Biochemist: How does a nanobody grip a largely helical surface where greasy and aromatic side chains lie among charged ones? That is the problem posed by this bacterial YafQ family toxin, from a type II toxin-antitoxin system.

The target is: MRKVKSGSQFRKDLKRYKNDTTKLEKLYDIVGFLERCEDIPKEFKPHMLSGNYAGHMECHVENDFLLIWIDDEVVKLVRLGSHSELFGKKKKR

The starting nanobody is: EVQLVESGGGVVQPGGSLRLSCAASGFIFELSKMEWVRQAPGKGPEWVSSISGNSVKILYADSVKGRFTISRDNSKNTLYLQMNSLRPEDTALYYCARGYPRRRRGGILGIDYSSQGTLVTVSS

The two are predicted to dock like this:
């Protein structure tokens, strides 16, 4: 078993989904795998990120509902949300 | 470290009420399924109630339905059990636990006991 911690941005991200029971249950399952040092099932497409997120892992809790974490002795949950929320358009309109 | 600290136990007469509290730390409380378990003297553990992280899914053992109410305050990382119409058979050590995800290999719902619990005694 390893500790799972969350940063302030992850907690803000999570608050957005507080009423989406299905998403929260899937997320809980995945966090459980991480805590127990078990492989995340391949259907969630776990993989390492590169570039600005080097050293971070990502998986697809759903097709457009992503979890980003740092996979260390302590699991650090970093971000949660859609592709656009996490990698989104920075340009003004 | 996961820590769970129960309080609110005591001695009450039959028909009385108590409110138990469980302060949680060391994990993401608002995401976690939480449970109450009790153990009467000389008996094994008995599941009492569970509540999902967002409080949408709430379940009770048949023996406590209508008398006990589970709730949580995610802003305070605290789990509650309101116990009304208490009976002598409710006498037990009560403790809170974090529920395991159902997708574990082997399908076991586990309970993480990290504290001593709080004693409830119902007697005249």
């Amino acid at each position: 078993m390893r500790k799972v911690k969350s940063g302030s941005q992850f907690r803000k991200d999570l608050k957005r989904y507080k009423n989406d029971t299905t998403k929260l249950e899937k997320l809980y399952d995945i966090v459980g795998f991480l805590e127990r040092c078990e492989d995340i099932p391949k259907e969630f497409k776990p993989h390492m990120l590169s570039g600005n997120y080097a050293g971070h892992m990502e998986c697809h809790v759903e097709n457009d509902f992503l979890l980003i974490w740092i996979d260390d002795e302590v699991v650090k949950l970093v971000r949660l949300g859609s592709h656009s929320e996490l990698f989104g358009k920075k340009k003004k309109r | 470290e996961v820590q769970l600290v129960e309080s609110g136990g005591g001695v009450v007469q039959p028909g009385g009420s108590l409110r138990l509290s469980c302060a949680a730390s060391g994990f993401i409380f608002e995401l976690s399924k939480m449970e109450w378990v009790r153990q009467a003297p000389g008996k094994g553990p008995e599941w009492v109630s569970s509540i999902s992280g967002n409080s949408v899914k709430i379940l009770y053992a048949d023996s406590v339905k209508g008398r006990f109410t589970i709730s949580r305050d995610n802003s305070k990382n605290t789990l509650y059990l309101q116990m009304n119409s208490l009976r002598p058979e409710d006498t037990a050590l009560y403790y809170c636990a974090r529920g395991y995800p159902r997708r574990r290999r082997g399908g076991i719902l586990g309970i993480d006991y990290s504290s001593q619990g709080t004693l409830v005694t119902v007697s005249s």

Structural biologist: All structures and binding effects here are computed predictions, not laboratory measurements. Numbering runs sequentially along each chain, without an antibody scheme. Each design edits the incumbent, the best nanobody so far, and is compared with it.

Biochemist: What does P101->V do, in the third binding loop, CDR3?

Structural biologist: Predicted binding is weaker. Proline rests against Y28 and D29 on a target helix, whereas the valine design has no reliable placement. The proline ring may hold the loop in a suitable shape.

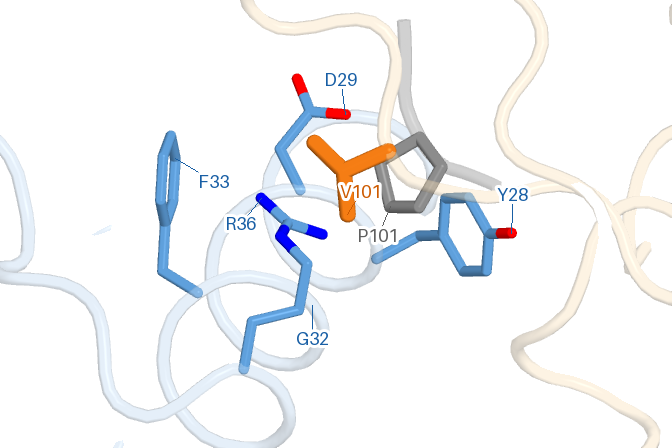
P101->V near target Y28 and D29, with the old side chain gray, the new one orange and target residues blue. The close-ups each come from a single predicted structure, whose polar contacts are dashed; the discussion ignores those that don't recur across predictions.

Biochemist: And L31->V, in CDR1?

Structural biologist: Predicted binding is much weaker. Leucine lies against a hydrophobic patch of target L27, Y28 and V31. With valine the complex becomes uncertain, perhaps because the shorter side chain cannot span that patch.

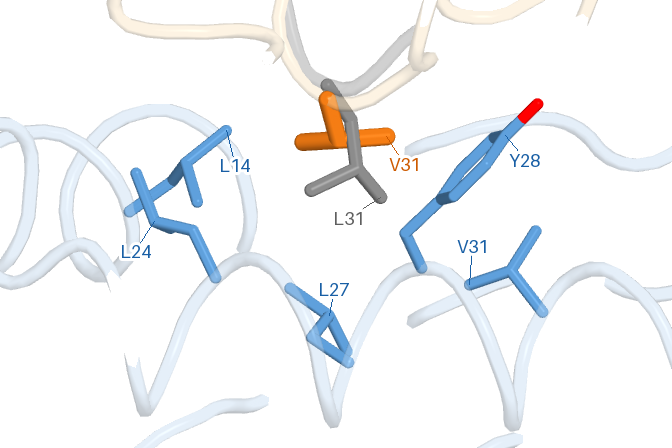
L31->V beside target L27, Y28 and V31.

Biochemist: What about its neighbor, E30->Y?

Structural biologist: That is predicted to impair binding. Glutamate only grazes target R11 and L14, and the tyrosine design cannot be positioned with confidence. Such marginal contacts do not explain the loss.

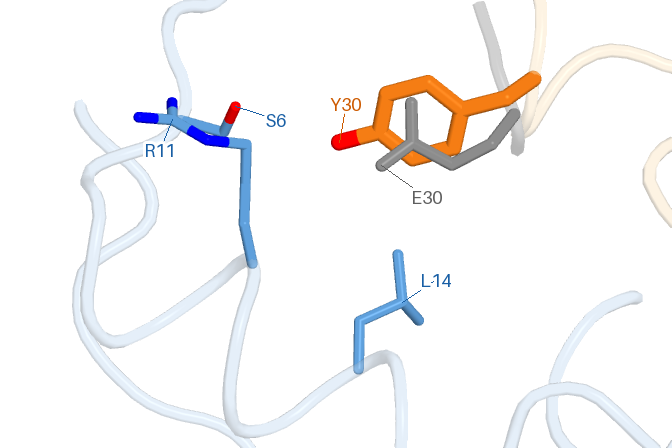
E30->Y near target S6, R11 and L14.

Biochemist: How do L31->I, S32->A and K57->R fare together?

Structural biologist: Predicted binding is stronger, and this becomes the incumbent. Isoleucine keeps target Y28 and V31 while trading L27 for L14. Alanine touches target Y28, as serine does. In CDR2, arginine preserves the salt bridge to target E25 but gives up target T21, against which binder N54 now packs. The hydrophobic fit may be better, but no single edit can take the credit.

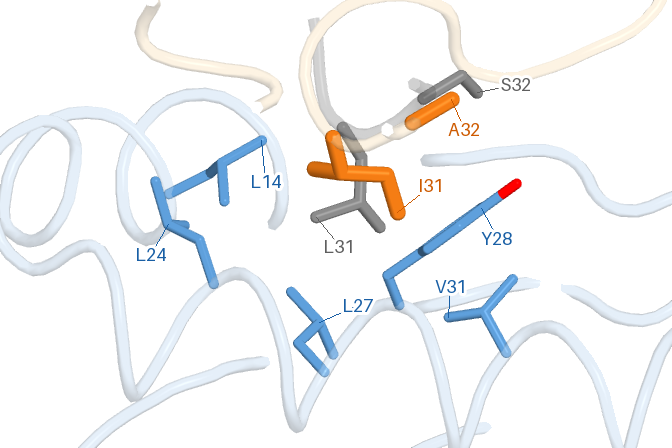
L31->I and S32->A with target L14, Y28 and V31.

Biochemist: What happens with R57->F?

Structural biologist: Predicted binding is reduced, so arginine stays. Phenylalanine leans on target T21 but cannot form the salt bridge to target E25, which probably matters more. Binder D112 also comes close to the similarly charged target E35.

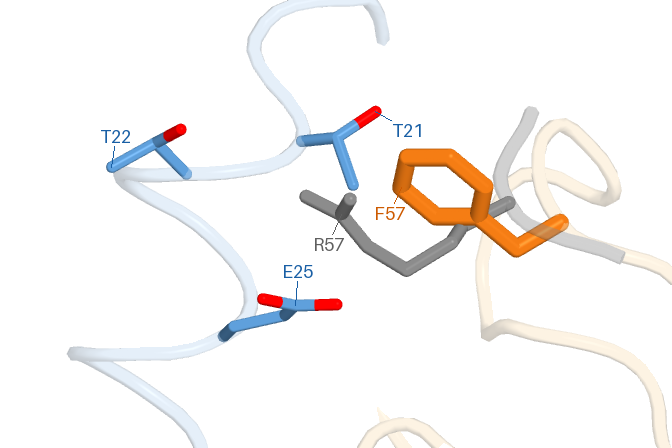
R57->F near target T21, T22 and E25.

Biochemist: And Y100->W, in CDR3?

Structural biologist: It is predicted to improve binding and is carried forward. Tyrosine only brushes target R36, and tryptophan has no consistent target partner, so the contacts leave this gain unexplained.

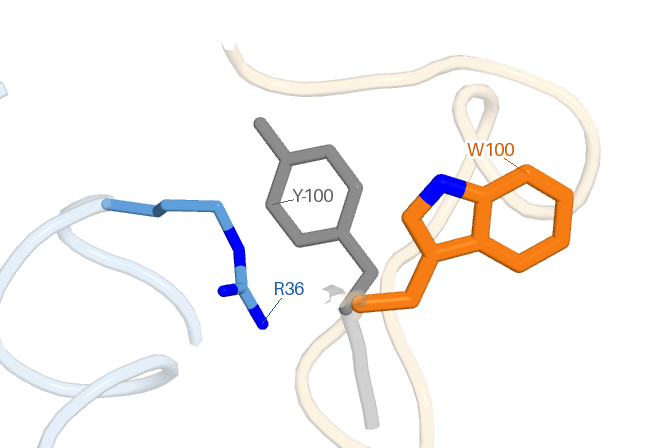
Y100->W near target R36.

Biochemist: What does R103->E do, further along that loop?

Structural biologist: Predicted binding is essentially unchanged, and the incumbent stands. Glutamate keeps arginine's contact with target F33 and adds one with target D29, bringing two negative charges together. Binder R102 also loses its salt bridge to target E43. The added packing may offset these costs, or this region may contribute little.

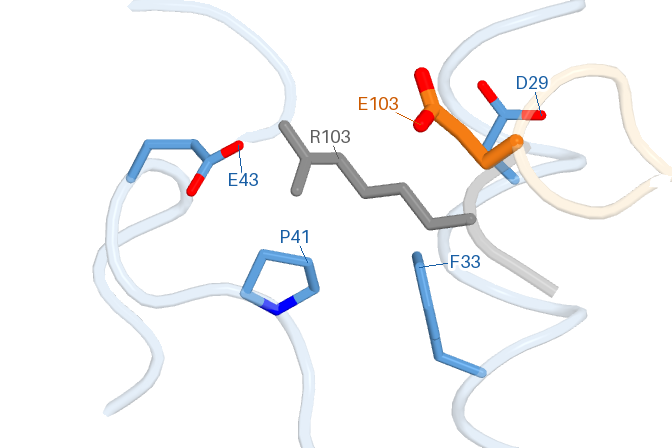
R103->E with target D29, F33 and E43.

Biochemist: How about N54->K and V56->Y in CDR2, with R102->H?

Structural biologist: Predicted binding is sharply reduced. In the incumbent, binder N54 hydrogen bonds to target T21 and the target K18 backbone, while nestling against target T21 and L24. Binder V56 skims that same threonine, and binder R102 pairs with target E43. The edited design has no dependable binding geometry. Losing asparagine's hydrogen bonds is a plausible cause, but the three effects cannot be separated.

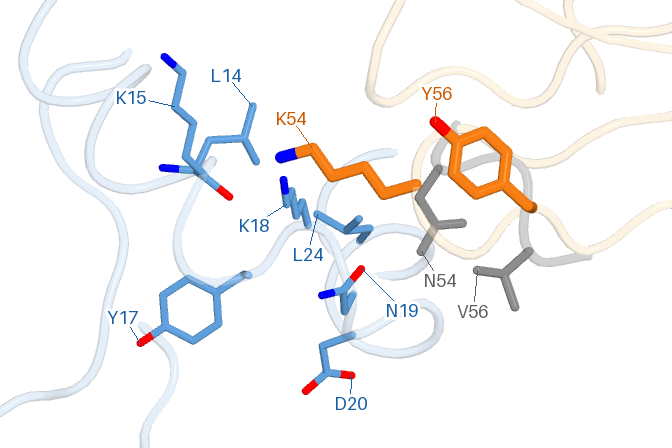
N54->K and V56->Y, laid onto the incumbent's pose, near target K18 and L24.

Biochemist: And R103->W?

Structural biologist: Predicted binding stays about the same, so arginine remains. Tryptophan extends the packing from target F33 to D29, P41, E43 and F44, with a backbone hydrogen bond to that aspartate. Binder D112 gains a salt bridge to target R36 but approaches the negative target E35, and binder R102 loses target E43. A larger contact surface need not give a better design.

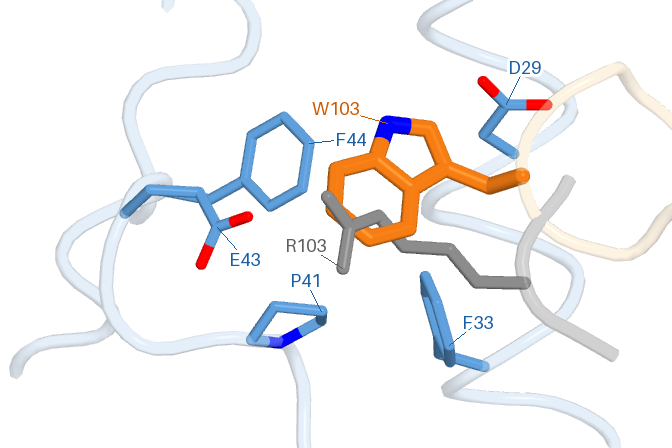
R103->W among target D29, F33, P41, E43 and F44.

Biochemist: What comes of K33->L, at the end of CDR1?

Structural biologist: Predicted binding is improved, giving a new incumbent. Lysine hardly reaches target Y28, whereas leucine packs against it, and binder W100 now settles on target Y28 and G32. Nonpolar neighbors probably suit that aromatic ring, enough to outweigh binder R103 approaching the positive target R36.

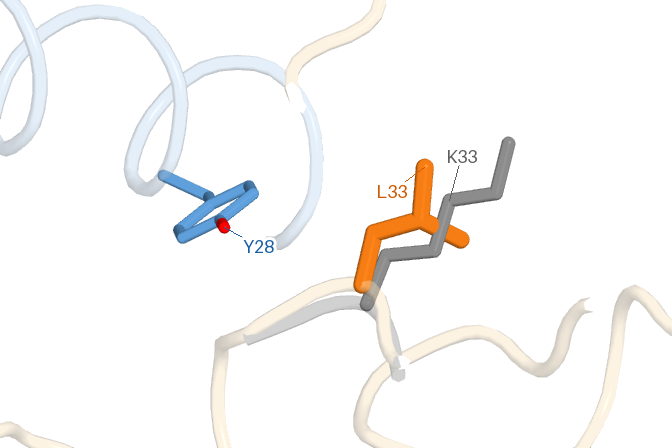
K33->L beside target Y28.

Biochemist: What about V56->G?

Structural biologist: This edit is predicted to improve binding, and it is kept. Both residues make only glancing contact with target T21, although binder P101 gains packing against target Y28. Glycine might let CDR2 turn more comfortably, but the local contacts give no clear explanation.

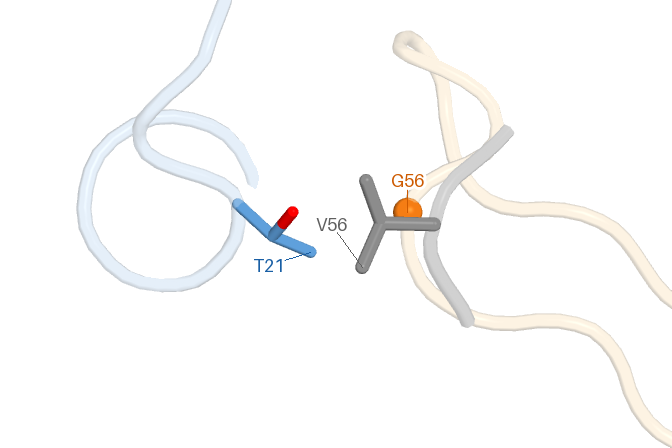
V56->G near target T21.

Biochemist: And R98->W, at the base of CDR3?

Structural biologist: Predicted binding is far weaker. Arginine forms a salt bridge with target E35, and with tryptophan no convincing complex emerges. The lost charge, the bulky ring or both could be responsible.

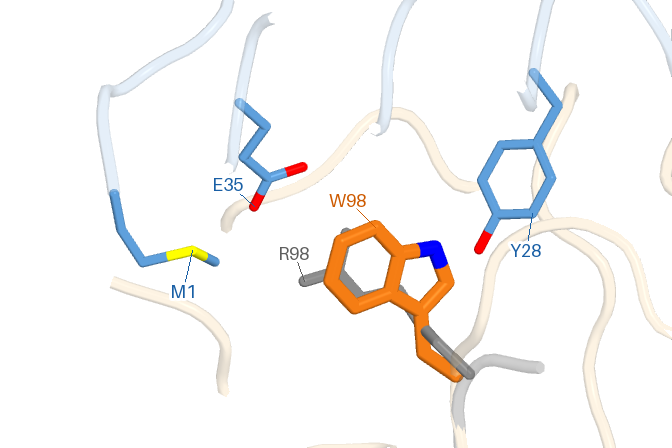
R98->W, laid onto the incumbent's pose, near target M1, Y28 and E35.

Biochemist: How does W100->N compare?

Structural biologist: Predicted binding is roughly unchanged, and tryptophan is retained. Asparagine gives up the packing on target Y28 and G32 and merely grazes target R36, while binder R102 gains a salt bridge to target D29. That pairing may compensate, and a large ring appears dispensable here.

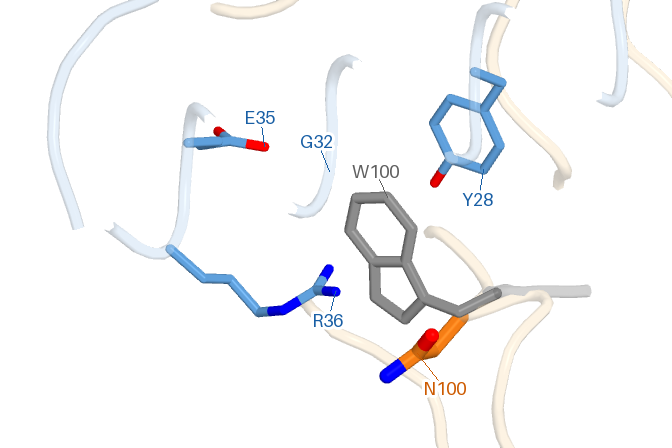
W100->N with target Y28, G32 and R36.

Biochemist: What does R57->Y do?

Structural biologist: It is predicted to impair binding greatly. Tyrosine still lies against target E25, as arginine does, but the salt bridge is gone. Taken with the phenylalanine design, this suggests that the position needs positive charge and that touching the glutamate is not enough.

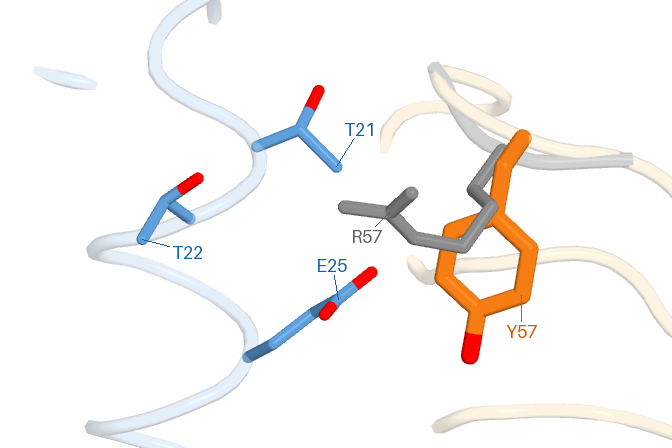
R57->Y near target T21, T22 and E25.

Biochemist: What about combining A32->I, L33->S and P101->Y?

Structural biologist: Predicted binding is much reduced. All three original residues press against target Y28, with proline also touching target D29, and the edited nanobody finds no trustworthy placement. Two larger side chains and a small polar one probably spoil the fit around that tyrosine, though the blame cannot be apportioned.

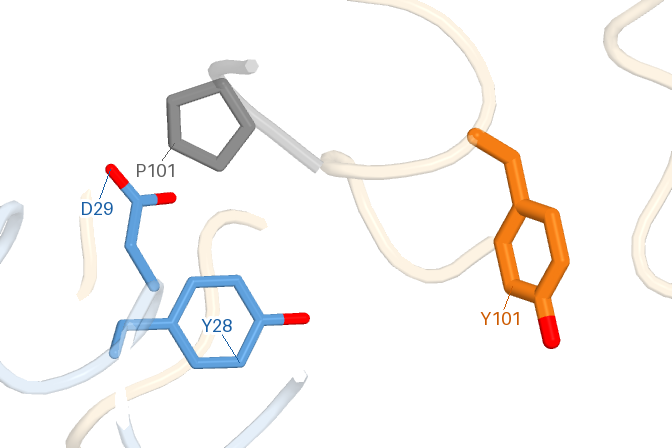
P101->Y, laid onto the incumbent's pose, beside target Y28 and D29.

Biochemist: And A32->F?

Structural biologist: Predicted binding is far weaker. Alanine sits against target Y28, while phenylalanine leaves the binding arrangement uncertain. Since serine and alanine are both accommodated, lack of room is the likely reason.

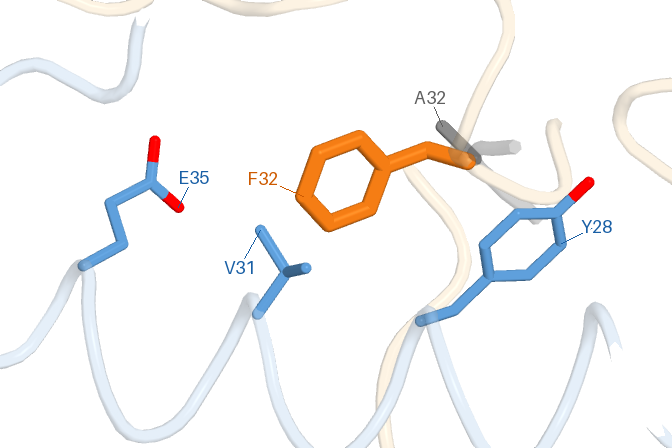
A32->F near target Y28, V31 and E35.

Biochemist: Which design ranks highest overall?

Structural biologist: The incumbent carrying L31->I, S32->A, K33->L, V56->G, K57->R and Y100->W. Its predicted binding is much stronger than the starting nanobody's, and its interface is modelled with confidence.

Its sequence is: EVQLVESGGGVVQPGGSLRLSCAASGFIFEIALMEWVRQAPGKGPEWVSSISGNSGRILYADSVKGRFTISRDNSKNTLYLQMNSLRPEDTALYYCARGWPRRRRGGILGIDYSSQGTLVTVSS

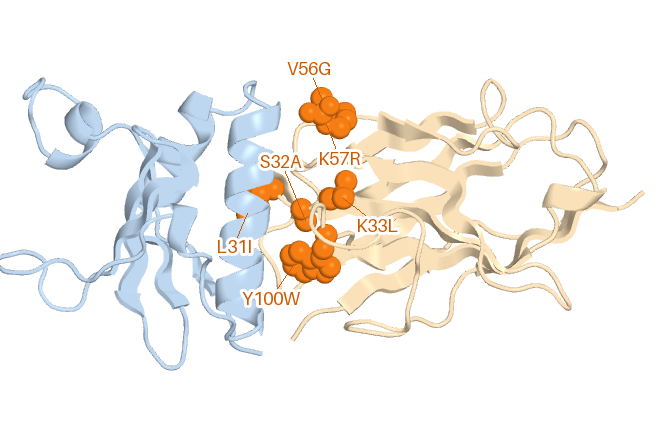
The final complex, with the target pale blue, the binder pale orange and side chains that differ from the start as orange spheres.

Biochemist: So what does this target want from a binder?

Structural biologist: The predictions favor a close, nonpolar fit around target Y28. On the binder, that means isoleucine at 31, reaching target L14, L27 and V31 as well, a small residue at 32, leucine at 33 and proline at 101, with G99 supplying a backbone hydrogen bond. Around this core they favor polar anchors: binder R57 and R98 paired with target E25 and E35, and probably binder N54 hydrogen bonding to target T21 and the K18 backbone.

Glycine is preferred over valine at binder position 56. Binder positions 100 and 103 are more forgiving: tryptophan and asparagine fare alike at the former, as do arginine, glutamate and tryptophan at the latter. The predictions disfavor shortening binder residue 31, crowding 32, putting tyrosine at 30, replacing the proline at 101, or exchanging either anchoring arginine for an aromatic ring.